A binder for this site on a DUF3052 domain-containing protein from Bacteroidota faces a mixed surface. Nonpolar side chains, which gain from burial, lie beside carboxylates, which give up water at a cost unless offered hydrogen bonds.

The target sequence is: MQETIKKFKFKDKGIVLNAPDSLEDKFVELGFETSLHKEDKSKNTLVFINNQKEYLDFLTNSLERIEDDSVLWFGYPKGTSKIKTDINRDTIRTTGEEFGITTVTAVSINETWSALRFRPIDKVGKR

The starting binder is a nanobody: QVQLVESGGGMVQPGGSLRLSCAASGFEIEEYPMSWVRRAPGKGPEWVSTITSTGGLTSYADSVKGRFTISRDNAKNTLYLQMNSLKPEDTALYYCARRFRVWSGSALVHWGQGTQVTVSS

Folding the sequences together gives this model.
């Protein structure tokens, strides 16, 4: 788990949201918080999303609670996983772009989960 | 000049239905995700629903899920909220909002008057 977390390039201890039960305790043991603060924007954030509904809900209601151009990752089920879902790398990118963010890199969390890092569209060239 | 004008509010008894409309001018709604937000008496704004630019995905607050349906007619440049099985708790001033495609992520709430929905016996 620690080697995987280094790949996220978090600048400090972070917030992990909606983690699978099998992973949440591991993040908490490593000092992650599991909820957003009302008063302060999050600067190191990993959000697990199971489907487009969870993703759209986050983009709509929570993205403004994330510090602009901070370290933001969305964890999602791999296409090879047994989790039935309506999201993939492409739909996560295209839906995020409606809200002004786009993908810059990917990492594998484990056999079930991948993560995509996002930045503001205006900070990323069209590559 | 961006304008959003809400209409279709009114008084209705519990269990009733209303359809709200939001007429947009100064921009094409097909280019943006759109939201409905409501403000109950004495309370701050509460997000109700969001629809993507194509209408392919929608999301709802738990308090309205299964009762409210957001939709859009891009040809008429109009956003809708169909509200069924209305409850007294749904009493509020309802606004539509255009969301900007930026991370710093302020939803634009229409600054007009909104449309009042009142649900009472």

Every structure and every change in binding here is computed, and none has been measured. Numbering is sequential along each chain and follows no antibody scheme. Each step makes several replacements in the parent, the best binder so far.

Step 1 puts serine in place of Glu31, Tyr32 and Arg101, and threonine in place of Leu57. Of these, only Arg101 and Leu57 make steady contacts, with target Glu98 and Gln52 respectively. The variant is predicted to bind far worse. It has no reliable bound arrangement, so its contacts cannot tell us why.

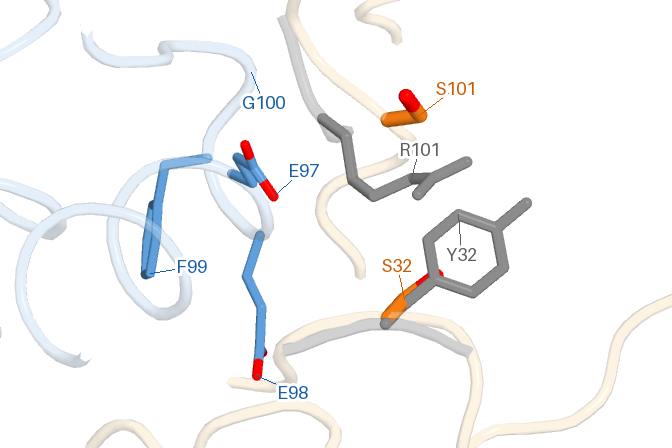
Serine in place of Arg101 and Tyr32, overlaid on the parent's pose with target Glu98 and Phe99; old side chains are gray, new ones orange and target residues blue. Throughout, dashed lines are the polar contacts of just the one model drawn; the text goes by what most predictions agree on, which may be fewer bonds.

Step 2 has isoleucine in place of Glu28, tryptophan in place of Phe100 and serine in place of Arg101. Glu28 has no steady partner, while Phe100 grazes target Glu98, where Arg101 rests. Predicted affinity falls sharply. No clear pose emerges; possibly the adjacent changes disturb the CDR3 loop.

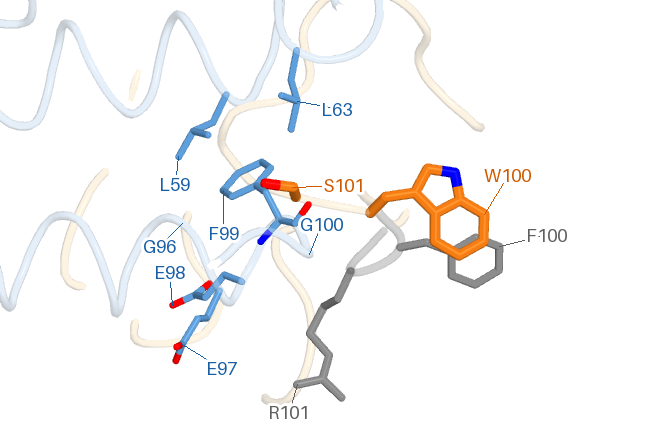
Tryptophan in place of Phe100 and serine in place of Arg101, overlaid with target Glu98 and Phe99.

Step 3 places leucine at Gly55, threonine at Arg101 and Val102, and arginine at Gly105. Beyond Arg101's contact, Val102 brushes target Phe99 and Gly100, Gly105 brushes target Glu64, and Gly55 holds nothing. The calculation strongly disfavors this set and leaves its placement, and the cause, unresolved.

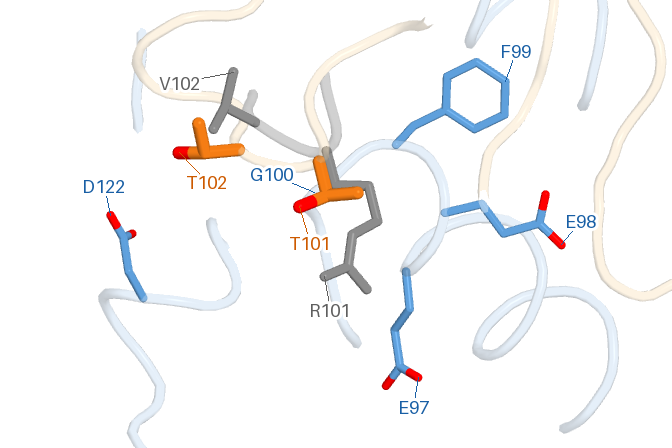
Threonine in place of Arg101 and Val102, with target Glu98, Phe99 and Gly100.

Step 4 uses aspartate in place of Ser35, phenylalanine for Leu57, alanine for Ser59 and lysine for Arg101. Ser35 skims target Thr60, Ser59 touches target Leu56 and hydrogen-bonds to target Asp57, and the others meet target Gln52 and Glu98. These replacements are predicted to weaken binding greatly. No dependable complex results, though alanine necessarily removes a hydrogen-bonding hydroxyl.

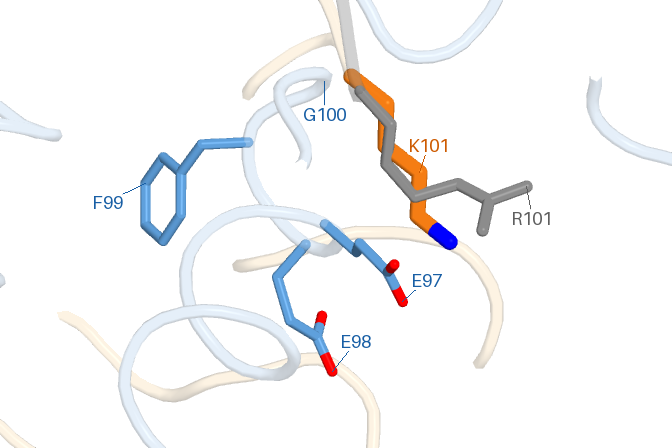
Lysine in place of Arg101, with target Glu97 and Glu98.

Step 5 introduces lysine in place of Thr52, leucine for Arg101 and Val102, and threonine for Ser104. Thr52 lies against target Leu56, Arg101 and Val102 border target Glu98 to Gly100, and Ser104 just reaches target Asp68. Predicted affinity falls steeply. The pose is uncertain, but a long, charged lysine may fit poorly where compact threonine sat.

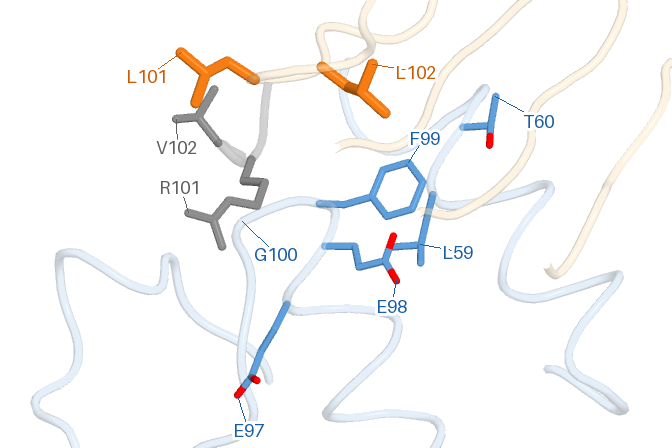
Leucine in place of Arg101 and Val102, overlaid with target Glu98 and Phe99.

Step 6 puts glutamine in place of Thr50 and threonine in place of Arg99 and the lightly engaged Val102. Thr50 and Arg99 both touch target Thr60; Arg99 also hydrogen-bonds to its backbone and meets target Phe99. This variant is predicted to bind much worse and finds no settled position. Threonine is plausibly too short to make arginine's hydrogen bond.

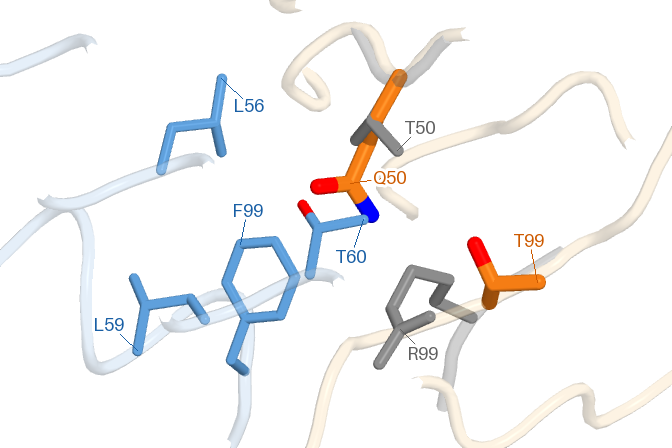
Threonine in place of Arg99 and glutamine in place of Thr50, overlaid with target Thr60 and Phe99.

Step 7 has serine in place of Arg99, tryptophan for Val102 and histidine for Trp103. The indole of Trp103 occupies a pocket that includes target Leu63, Ile66, Leu72 and Pro120, and hydrogen-bonds to the backbone of that Ile66. The calculation disfavors the variant. The binder shifts: its new Trp102 takes over the pocket and the hydrogen bond, His103 bonds to target Asp122, and Ser99 loses the bond to target Thr60. That another tryptophan moves in suggests the pocket suits a broad ring bearing a hydrogen-bond donor.

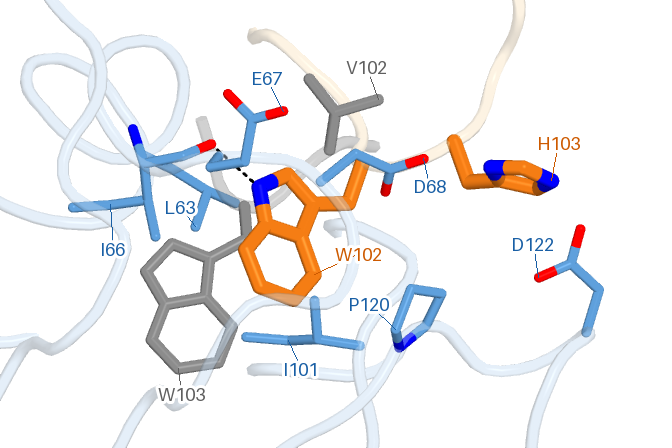
Histidine in place of Trp103 and tryptophan in place of Val102, with the parent overlaid on the new pose near target Ile66, Pro120 and Asp122.

Step 8 places glycine at Ser53, leucine at Gly55 and Phe100, and serine at Arg101. All but Gly55 reach target Glu98, which Ser53 hydrogen-bonds through both side chain and backbone. Predicted affinity falls a long way, with no trustworthy pose. Glycine's flexibility may loosen CDR2.

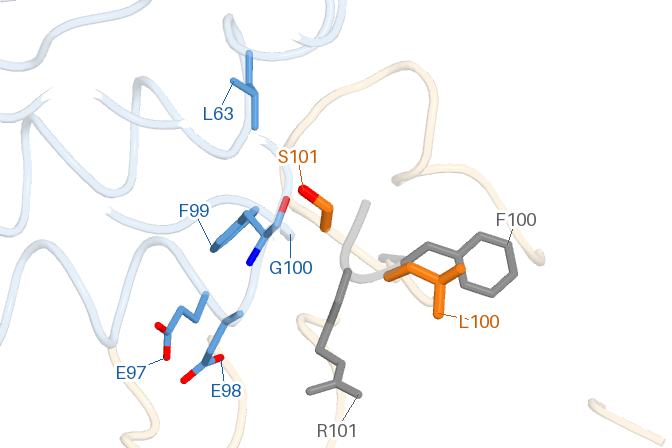
Serine in place of Arg101 and leucine in place of Phe100, overlaid with target Glu98 and Phe99.

Step 9 brings lysine in place of Ser53, phenylalanine for Leu57, isoleucine for Thr58 and leucine for Trp103. In order, the old residues meet target Glu98, Gln52, Leu56 (faintly) and the pocket. The combination is heavily disfavored by the calculation and has no defined placement. Leucine lacks the indole's breadth and donor, which probably contributes.

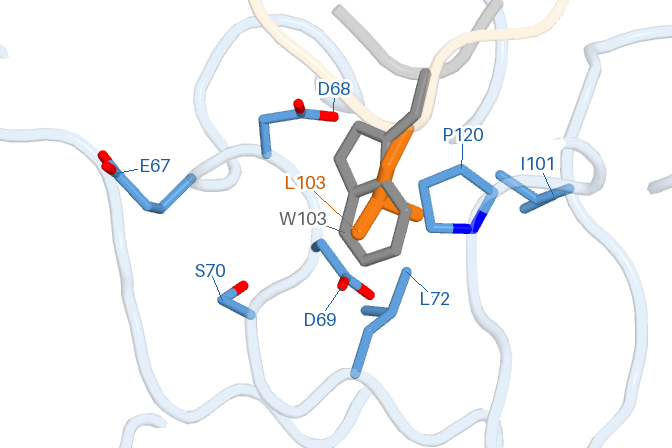
Leucine in place of Trp103, with target Asp68, Leu72 and Pro120.

Step 10 puts lysine in place of Pro33, tyrosine for Thr58 and leucine for Val102. Pro33 sits against target Glu98 and Phe99, while the others make only glancing contact. Much weaker binding is predicted, and the geometry stays undetermined. A charge beside the target's phenyl ring could be costly.

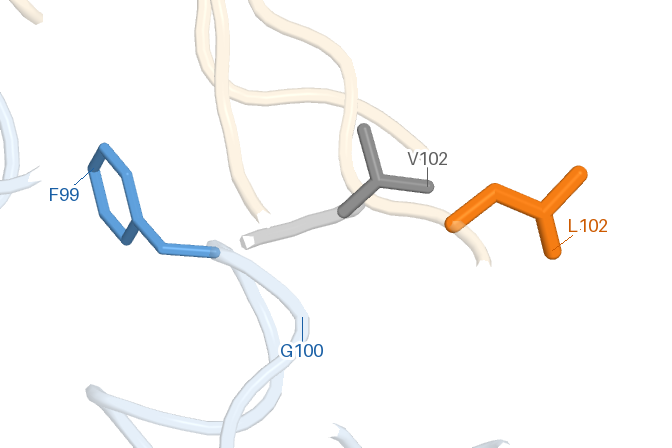
Leucine in place of Val102, overlaid with target Phe99 and Gly100.

Step 11 uses histidine in place of Ser53, valine for Arg99, methionine for Arg101 and tyrosine for Trp103. Between them, the old residues hold target Glu98, Thr60, Phe99 and the pocket. The variant is predicted to bind far worse. It yields no credible complex, perhaps because several anchors change at once.

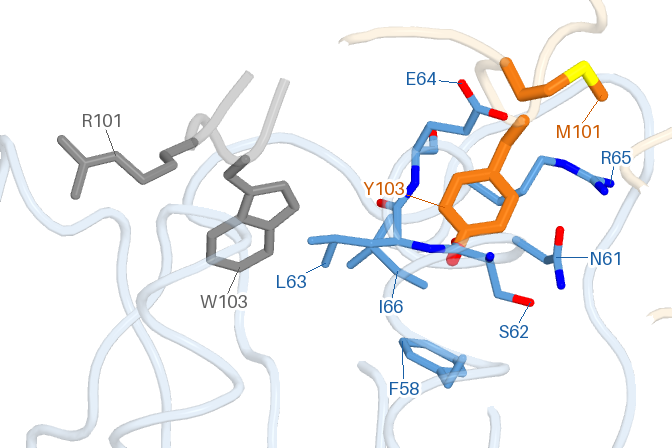
Tyrosine in place of Trp103 and methionine in place of Arg101, overlaid with target Leu63 and Ile66.

Step 12, still made from the starting design, has threonine in place of Glu28, leucine for Phe100 and alanine for Val109. Only Phe100 reaches the target, lightly, at Glu98. Predicted affinity rises, and this variant becomes the parent. The new residues add no contacts, but binder Arg101 gains a hydrogen bond to the backbone of target Glu97. The benefit may be indirect, through how CDR3 sits.

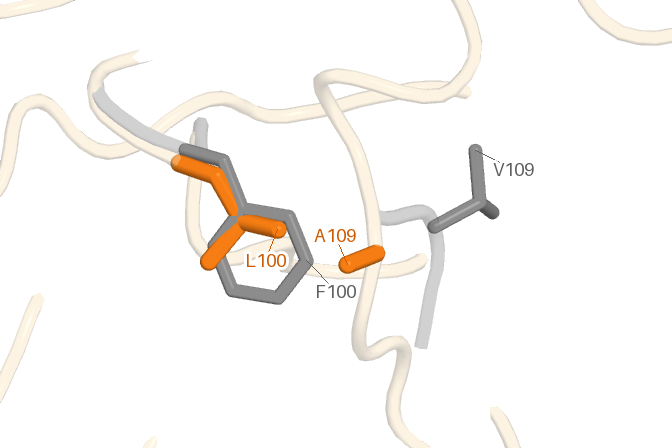
Leucine in place of Phe100 and alanine in place of Val109, with no target residue near enough to draw.

Step 13 places alanine at Thr50, arginine at Thr52, lysine at Arg101 and threonine at Ser104. In this parent, Thr50 touches target Thr60, Thr52 target Leu56 and Glu98, Arg101 target Glu97 and Glu98, and Ser104 target Asp68. The calculation strongly disfavors the set and settles on no pose. Like lysine earlier, arginine may be too long for position 52.

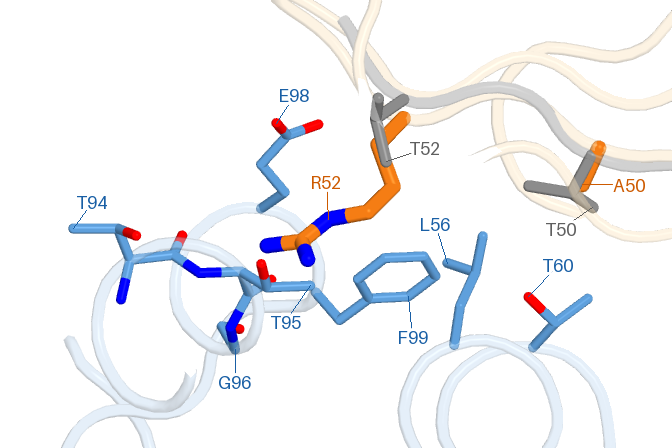
Arginine in place of Thr52 and alanine in place of Thr50, overlaid with target Leu56, Thr60 and Glu98.

Step 14 puts leucine in place of Pro33 and Gly55, proline for Ser53 and threonine for Arg101. Gly55 has no steady partner; the others all contact target Glu98, with Pro33 also on target Phe99. The replacements are predicted to strengthen binding and are carried forward.

Binder Leu33, Thr101 and Thr52 now gather around target Phe99. Pro53 rests on target Glu98, and Leu55 covers target Thr94 and Glu98. Proline cannot donate serine's hydrogen bonds, but the glutamate now bonds to binder Thr52 and the backbones of Thr54 and Leu55. Burying the ring while satisfying the carboxylate plausibly outweighs the lost contacts of binder Ser59 and those with target Gln52 and Glu97. No single replacement earns the credit: Leu55 and Thr101 also appear in step 3, with different companions and the opposite outcome.

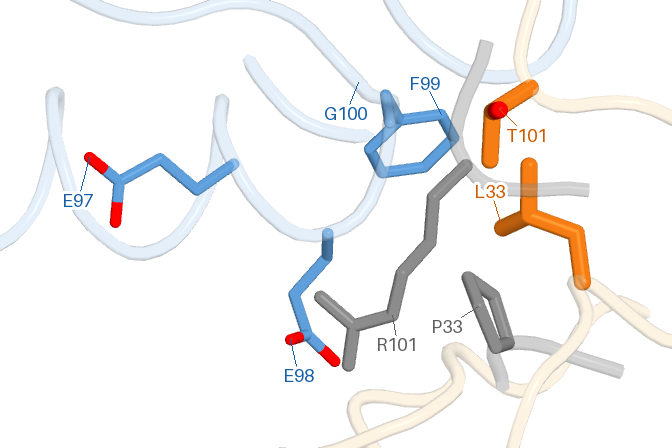
Threonine in place of Arg101 and leucine in place of Pro33, with target Glu98 and Phe99.

Step 15 introduces lysine in place of Leu55, tryptophan for Leu57, isoleucine for Ser59 and arginine for Ala107. Leu55 covers target Thr94 and Glu98, and Leu57 now lies on target Leu56 and Thr95. Ser59 and Ala107 skim target Thr60 and Glu64 respectively. The variant is predicted to bind worse, so the parent stays. Arg107 forms a salt bridge with target Glu64 and Ile59 reaches target Leu56, but Lys55 loses target Thr94 and Trp57 loses target Thr95. The added ion pair may not repay the lost leucine packing.

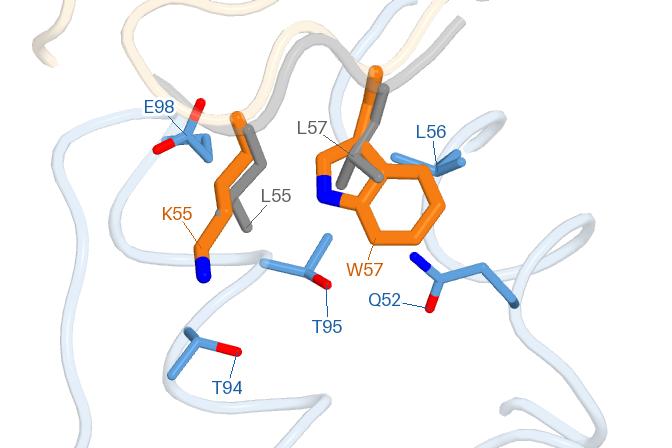
Tryptophan in place of Leu57 and lysine in place of Leu55, with target Leu56, Thr94, Thr95 and Glu98.

The best design combines steps 12 and 14, carrying Thr28, Leu33, Pro53, Leu55, Leu100, Thr101 and Ala109. It is predicted to bind far better than the start, with moderate confidence in the modelled interface.

Its sequence is: QVQLVESGGGMVQPGGSLRLSCAASGFTIEEYLMSWVRRAPGKGPEWVSTITPTLGLTSYADSVKGRFTISRDNAKNTLYLQMNSLKPEDTALYYCARRLTVWSGSALAHWGQGTQVTVSS

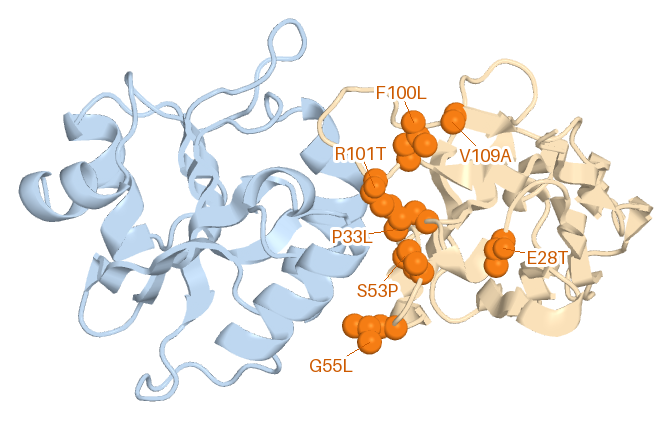
The final complex, with the target pale blue, the binder pale orange and side chains that differ from the start as orange spheres.

For this target, the predictions favor a tryptophan at binder position 103, filling the pocket around target Leu63, Ile66 and Leu72, and an arginine at 99 reaching the backbone of target Thr60. They favor uncharged side chains at binder 33, 52 and 101 around target Phe99, and hydroxyl and backbone donors from CDR2 for target Glu98. Leucines at binder 55 and 57 cover the neighboring helical surface, and framework Trp47 lies on target Thr60 and Asn61.

The predictions disfavor sets that replace binder Trp103, Arg99 or Val102, or that put long positive side chains at 33, 52, 53 or 55, despite the nearby glutamate. Because every step changes several residues, these preferences are inferred from combinations.